# Shaping an antibody Fv against a BrnT family toxin

This site on a bacterial BrnT family toxin asks a binder to satisfy opposite charges while covering hydrophobic side chains. It combines an acidic loop, strands bearing leucine and isoleucine, and a helix where lysine and arginine mingle with glutamate. None of these binders has been made or tested; all structures and outcomes are computed.

Target: MKFEWDTKKEKSNIKKHEVSFEQAAYVFSDAYSLTLFDEEHSEDEDRWILLGKSLNEILLVVVHTFRDKDGIEIVRIISARNATKKEQKIYNERCPL

Starting Fv: VH: QVQLVQSGAEVKKPGASVKVSCKAFGYTFTNHYIHWVRQAPGQGLEWVGWIVPDDGRTNYAQKFQGRVTMTRDTSISTAYMELSRLRSDDTAVYYCARIRFAADGPTGLAYWGQGTMVTVSS VL: DIQMTQSPSSVSASVGDRVTIACRASQSIDDDLNWYQQRPGKAPQLLIYAASTLLSGVPSRFSGSGSGTDFTLTINSLQPEDFATYYCQQDYSLTSTFGGGTKLEIK

Modelled complex:
Amino acid sequence: MKFEWDTKKEKSNIKKHEVSFEQAAYVFSDAYSLTLFDEEHSEDEDRWILLGKSLNEILLVVVHTFRDKDGIEIVRIISARNATKKEQKIYNERCPL
Amino acid sequence: QVQLVQSGAEVKKPGASVKVSCKAFGYTFTNHYIHWVRQAPGQGLEWVGWIVPDDGRTNYAQKFQGRVTMTRDTSISTAYMELSRLRSDDTAVYYCARIRFAADGPTGLAYWGQGTMVTVSS
Amino acid sequence: DIQMTQSPSSVSASVGDRVTIACRASQSIDDDLNWYQQRPGKAPQLLIYAASTLLSGVPSRFSGSGSGTDFTLTINSLQPEDFATYYCQQDYSLTSTFGGGTKLEIK
């Protein structure tokens, strides 16, 4: 799986949420992660919401898109943040919600 | 555009069963719970239960245990609620609903079907 | 089950008034409380989730507050379209419950 992101957006995300997009990329390896379509922000390009664990068992919410470059699917990371208490319950109960 | 479209009104006699359908459009059906909520004429909202369409798990309000059965058919993106041994106080509008989940987290029940009136009369 | 007690059951008010509606949970539900508006003959509409977060498109005259067991919906400067019935709902437990409703009527 290949990743890309805007480095200016990553700097802003680190300042706001204290989460790097490198940390966010590890969430894509979580077999128990939940993937949902972002119904509010998919008008121009389909956006997805990934709730899952990064390294050190930190639960994150990652907003991303998929792109195709030369026949290779690339994950574009848009934002990442720590999960809320409610999101932790959803993940722990393994609810697709 | 998320949309939930329910089956038409039903008139039933006491002791019968009713099965209401809720067809989902505009999203991946297996990714979201379907909740059922009813409202008797002139009364408040009453949560009946939910179903997980992916695996069929259900959870029912205690009041409906033993009389309600929720199912789904994932091939047609449709959830069902069946209520058995009907009595007159089961007369109500039955809604299906689901939450919105966005980048800022899960909400309450943001998407509602149009409702299905079930009338139970002798 | 978590019981939700809503008060008052009805309130009479005029356009421009400020109204508060209370909702009490039988146990702590953190901030897992939603508020709905329902006009006659229509499905409920979500106004507020997570106790205080307005759904996109909801007018700023609506606000929610509280955590734990005691919650409040406030409507500032009532408009004619605000005369409806309001419900709270907890989604803390897998077994959700609604409050009994508050009917807001024109005086």

H: and L: mark the binder's heavy and light chains, and target residues have no prefix. Numbering is sequential along each chain. Each round modifies the running best, initially the starting Fv, and is compared with it.

## CDR-H3 and its surroundings

Round 1 makes H:Arg100Glu in CDR-H3, where the arginine lies against Glu40 and forms a salt bridge with it. The mutation is predicted to diminish binding. The variant cannot be placed reliably, but a carboxylate facing the acidic loop plausibly turns attraction into repulsion.

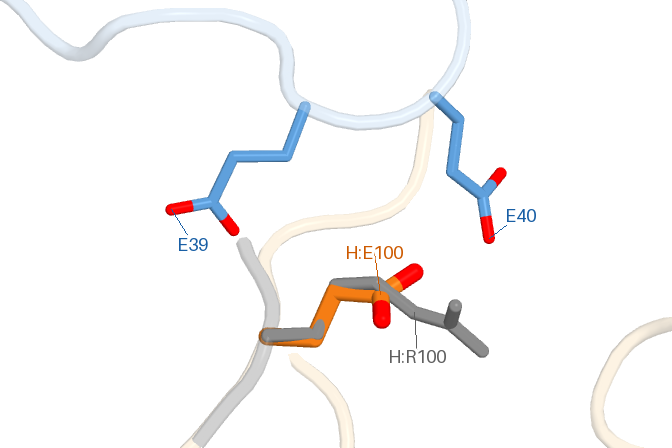
H:Arg100Glu is overlaid on the earlier pose near Glu39 and Glu40, with the old side chain gray, the new one orange and target residues blue. In every panel, a dashed line is a polar contact in that particular model; the text goes by what most predictions agree on, which may be fewer bonds.

Round 2 pairs H:Tyr27Trp with H:Ala102Leu. The CDR-H1 tyrosine has no lasting target contact, while the alanine grazes Glu40 and Ile49. The pair scores below the running best. No dependable geometry emerges; leucine may crowd the interface, although the tryptophan could equally be responsible.

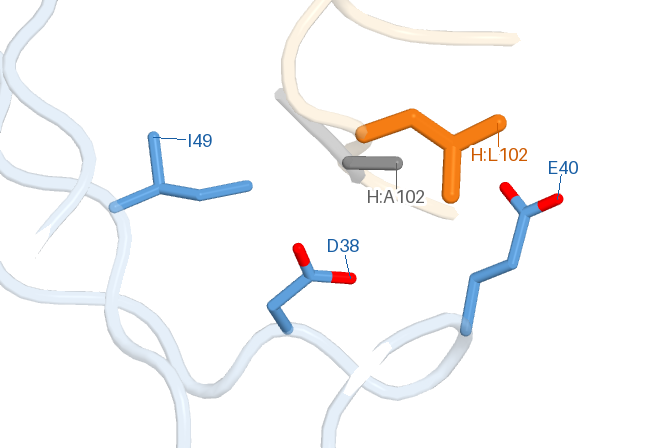
H:Ala102Leu is shown with Asp38, Glu40 and Ile49.

In round 3, H:Ile99Phe changes a CDR-H3 residue without steady target contact, and L:Asp30Trp replaces a CDR-L1 aspartate that brushes Lys85. The result is a predicted loss. The binding mode is uncertain, leaving added bulk and the removal of an acid near lysine as possible causes.

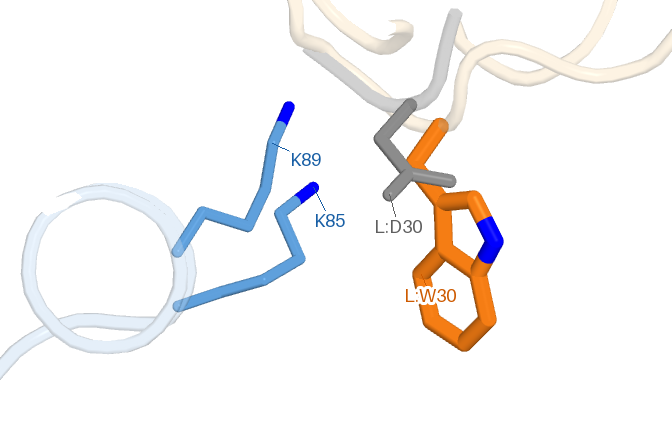
L:Asp30Trp appears beside Lys85 and Lys89.

Round 4 combines H:Gly105Asp and H:Pro106Tyr. The glycine just reaches Arg81 and Glu87, and the proline rests on the helix at Lys86, Glu87 and Ile90. Together the mutations are predicted to be damaging. Their contacts are unresolved, but replacing both glycine and proline could reshape the CDR-H3 turn.

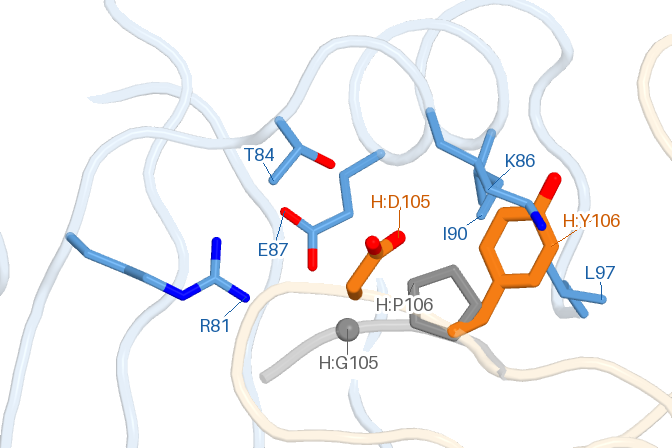
H:Gly105Asp and H:Pro106Tyr are overlaid on the earlier pose with Arg81, Lys86, Glu87 and Ile90.

Round 5 changes only that glycine near Arg81 and Glu87, through H:Gly105Val. It scores below the running best, with no trustworthy pose. A need for minimal bulk or glycine's backbone freedom would fit both the valine and aspartate results.

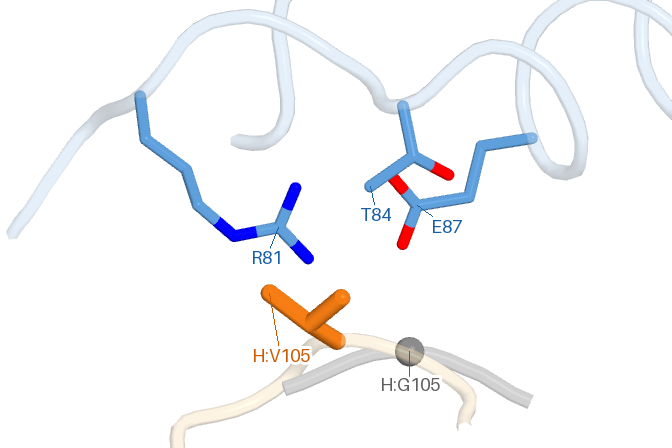
H:Gly105Val is drawn with Arg81, Thr84 and Glu87.

Round 6 introduces H:Ala103Gly and H:Asp104Pro. The alanine's backbone hydrogen-bonds to Arg81, and the aspartate lightly touches Arg81 and Glu87. Binding is predicted to diminish. The complex is poorly defined, but loosening one backbone position while locking the next might displace that hydrogen bond.

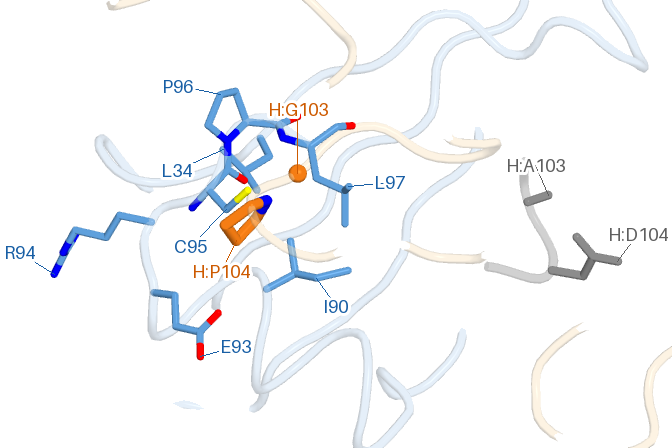
H:Ala103Gly and H:Asp104Pro are superimposed on the earlier pose, with Leu34, Ile90, Glu93 and Arg94.

## The heavy and light chain flanks

Round 7 tries H:Tyr27Asp and H:Asn31Asp in CDR-H1. The tyrosine has no regular partner on the target, and the asparagine skims Thr35 and Leu36. This brings a predicted loss. Placement is unreliable, though charge beside a largely hydrophobic strand may be costly to strip of water.

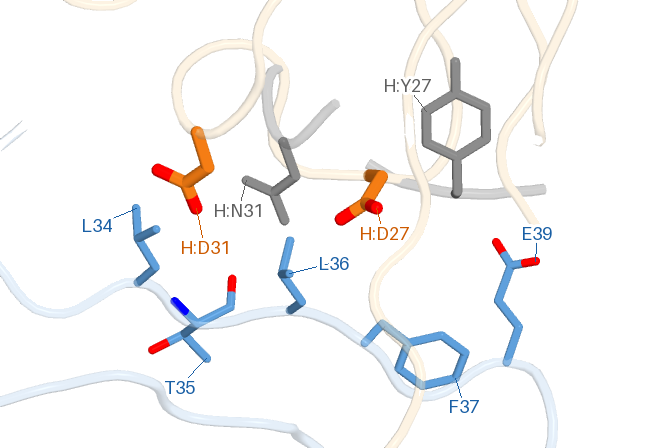
H:Tyr27Asp and H:Asn31Asp appear with Leu34, Thr35, Leu36, Phe37 and Glu39.

In round 8, H:Tyr111Asn replaces a ring that leans on Glu39 and hydrogen-bonds to it, while L:Asp32Tyr replaces an acid in glancing contact with Lys86 and Lys89. The variant scores below the running best and has no clear pose. Asparagine may fall short of Glu39, and tyrosine gives up charge complementarity with the lysines.

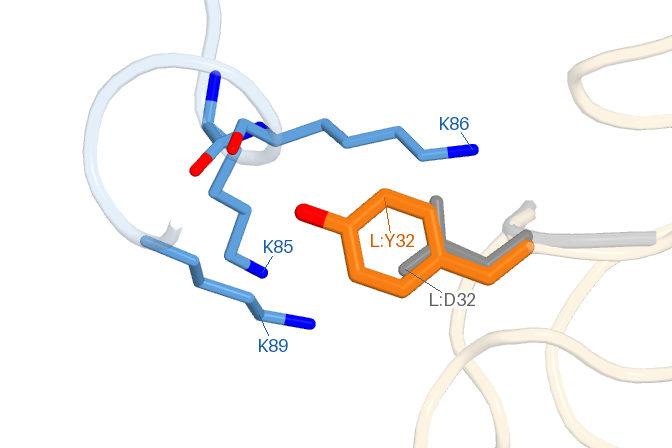
L:Asp32Tyr is overlaid on the earlier pose near Lys85, Lys86 and Lys89.

Round 9 joins H:Tyr33Asp, at a CDR-H1 position without steady target contact, to H:Ala102Thr, where alanine grazes Glu40 and Ile49. The pair is predicted to boost binding and becomes the running best. H:Asp33 forms a salt bridge with Arg94, despite lying near the like-charged Glu93. H:Thr102 settles against Glu40, and H:Trp50 now meets Glu93. The new ion pair and closer packing probably outweigh the repulsion, but neither mutation can be credited alone.

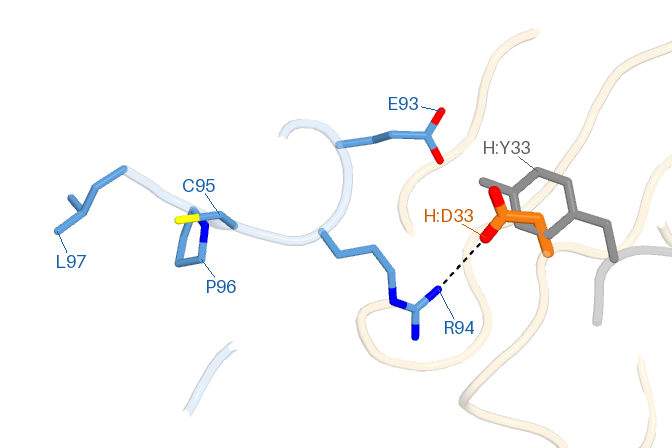
H:Tyr33Asp is shown with Glu93, Arg94 and the adjoining target residues.

Round 10 makes H:Arg100Phe and H:Ala103Gly. In the running best, the arginine lies against Glu39 and pairs with Glu40, while the alanine's backbone bonds to Arg81. The combination is predicted to be damaging. Phenylalanine contacts both glutamates and glycine keeps the backbone bond, so the missing salt bridge is a likely cause, consistent with round 1. Extra glycine flexibility may also contribute.

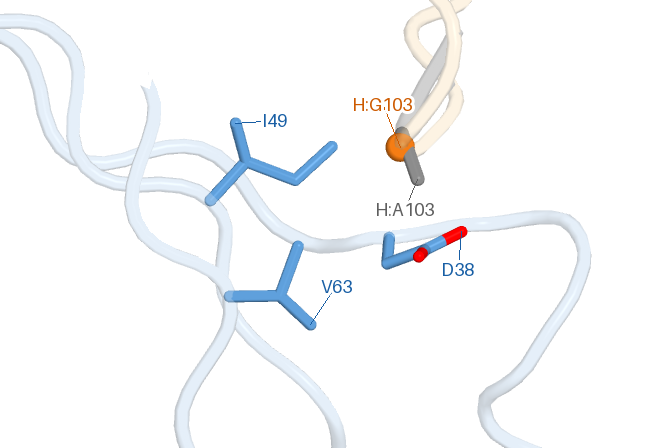
H:Ala103Gly is drawn with Asp38, Ile49 and Val63.

## The helix lysines

Round 11 lengthens an acid with L:Asp30Glu; the aspartate now has a salt bridge with Lys85. Predicted binding is essentially unchanged, so aspartate stays. Glutamate keeps the bridge and adds packing against Lys85, while H:Val52 gains contact with Arg94. Either acid apparently serves, and the extra contacts bring no evident benefit.

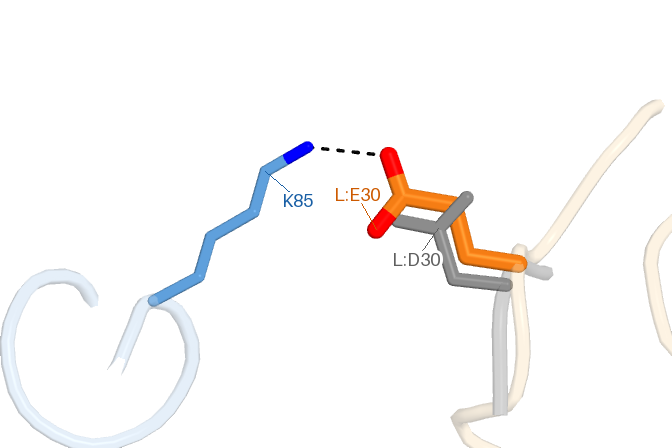
L:Asp30Glu appears beside Lys85.

Round 12 applies L:Asp30Phe and, in CDR-L3, L:Asp91Asn. These aspartates form salt bridges with Lys85 and Lys86, respectively. A large predicted loss follows. The variant has no reliable placement, but neutralizing both acids presumably undermines the light chain's attraction to the lysines. Each mutation's share is unknown.

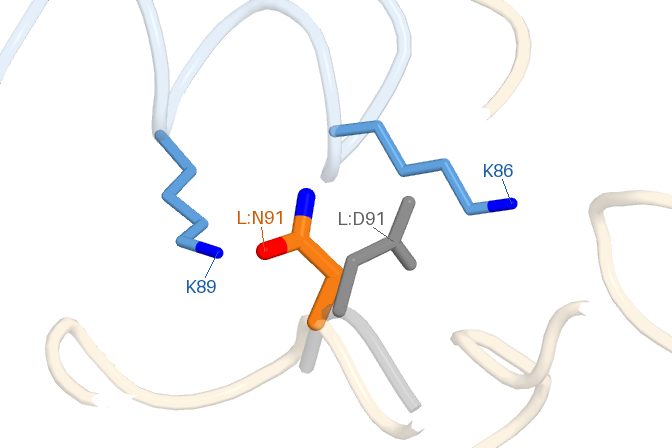
L:Asp91Asn is shown with Lys86 and Lys89.

## The hydrophobic patch and CDR-L2

Round 13 enlarges a CDR-H3 aromatic through H:Phe101Trp, where phenylalanine nestles against Leu36 and Ile90. The mutation is predicted to be tolerated, with no real gain, and is not carried forward. Tryptophan retains both contacts and also reaches Glu87, suggesting that either ring covers the patch adequately.

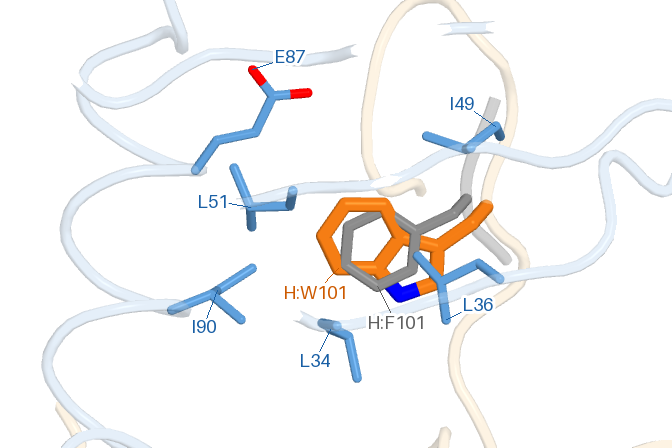
H:Phe101Trp is drawn among Leu34, Leu36, Ile49, Leu51, Glu87 and Ile90.

Round 14 makes L:Leu55Gln at a CDR-L2 position lacking persistent target contact. It scores about level with the running best, which keeps its leucine. Glutamine finds no steady partner either, which probably explains the indifference.

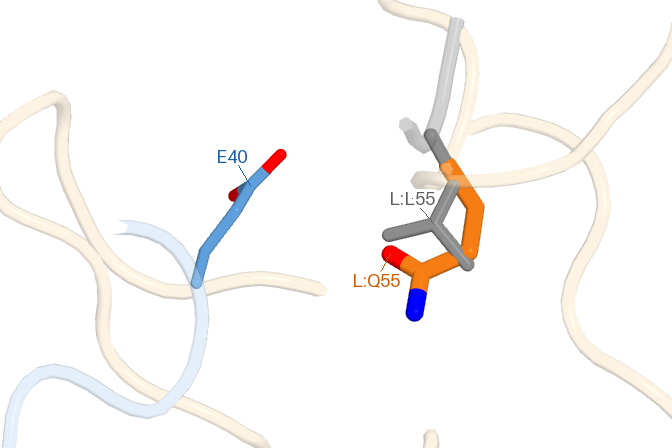
L:Leu55Gln is shown with Glu40.

## CDR-H2 and the end of the helix

Round 15 combines H:Arg57Asn with L:Leu94Asp. The arginine hydrogen-bonds to the backbone of Glu93, a residue the leucine only brushes. The pair is predicted to be advantageous, and both mutations are carried forward. H:Asn57 makes only faint contact with Glu93, L:Asp94 has no steady partner, and L:Asp32 switches its salt bridge from Lys89 to Lys86. These contacts do not readily explain the gain.

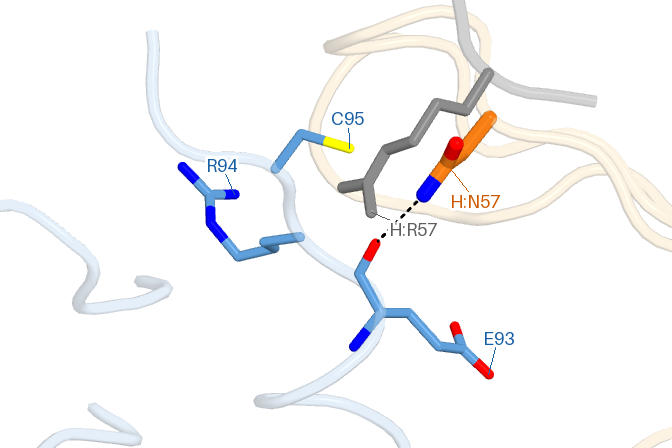
H:Arg57Asn appears with Glu93, Arg94 and Cys95.

Round 16 tries H:Asp55Asn, where the aspartate sits at the fringe of Glu93 and Arg94. The variant scores above the running best and replaces it. Asparagine hydrogen-bonds to the Glu93 backbone. Its amide can donate a hydrogen bond that a carboxylate cannot, and removing a negative charge near Glu93 probably helps too.

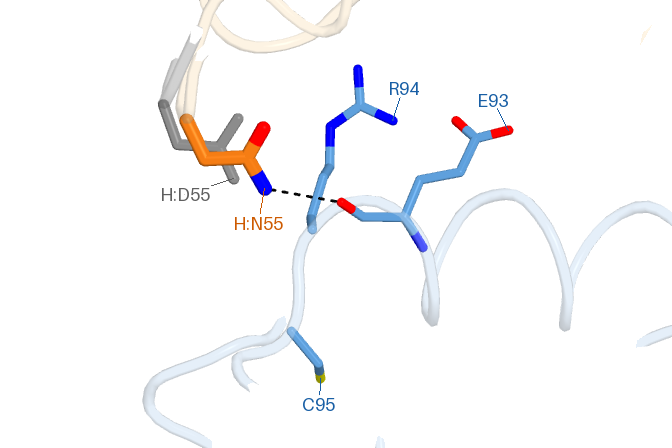
H:Asp55Asn is drawn beside Glu93, Arg94 and Cys95.

## The acidic loop

Round 17 introduces H:Thr102Glu, replacing the threonine that rests against Glu40. This is predicted to diminish binding, so threonine stays. Glutamate still contacts Glu40 but brings its charge close to both Asp38 and Glu40. That repulsion likely outweighs a new hydrogen bond from L:Ser56 to Glu40.

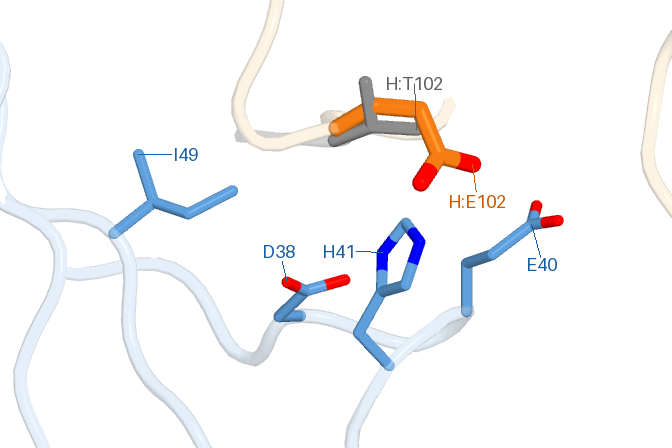
H:Thr102Glu is shown with Asp38, Glu40, His41 and Ile49.

## The whole interface

The best design overall comes from round 16. It carries H:Tyr33Asp, H:Asp55Asn, H:Arg57Asn, H:Ala102Thr and L:Leu94Asp, and scores far above the start, although its predicted interface is only moderately confident.

Final Fv: VH: QVQLVQSGAEVKKPGASVKVSCKAFGYTFTNHDIHWVRQAPGQGLEWVGWIVPDNGNTNYAQKFQGRVTMTRDTSISTAYMELSRLRSDDTAVYYCARIRFTADGPTGLAYWGQGTMVTVSS VL: DIQMTQSPSSVSASVGDRVTIACRASQSIDDDLNWYQQRPGKAPQLLIYAASTLLSGVPSRFSGSGSGTDFTLTINSLQPEDFATYYCQQDYSDTSTFGGGTKLEIK

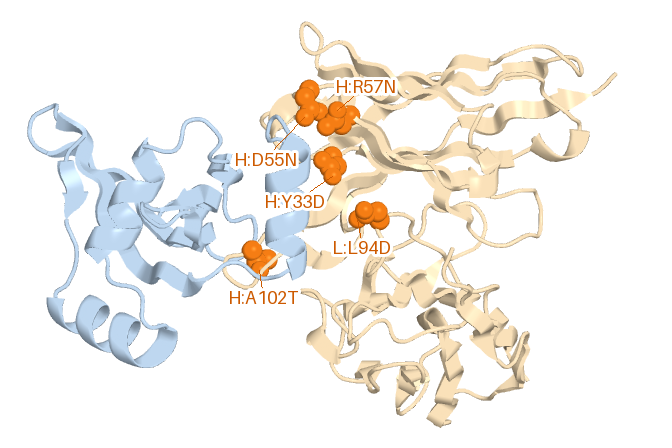
The final complex shows the target in pale blue and the binder in pale orange, with side chains that differ from the start as orange spheres.

The predictions favor matching charge patch by patch. At the acidic loop, H:Arg98 and H:Arg100 pair with Glu39 and Glu40, supported by H:Tyr111 and a small, neutral H:Thr102. The helix lysines call for acids, with L:Asp32 and L:Asp91 engaging Lys86 and either acid acceptable in place at L:30.

Between these patches, the models favor an aromatic at H:101 against Leu36 and Ile90, with H:His32 also covering Leu36. They prefer the original turn from H:Ala103 to H:Pro106, which bonds to Arg81 and rests on the helix. At the helix end, the favored arrangement has H:Asp33 pairing with Arg94, H:Trp50 and H:Val52 supplying packing, and neutral H:Asn55 and H:Asn57 both hydrogen-bonding to the Glu93 backbone in the final model.

The predictions argue against acids facing the acidic loop, a larger residue in place of H:Gly105, and stripping the light chain of its lysine-facing carboxylates.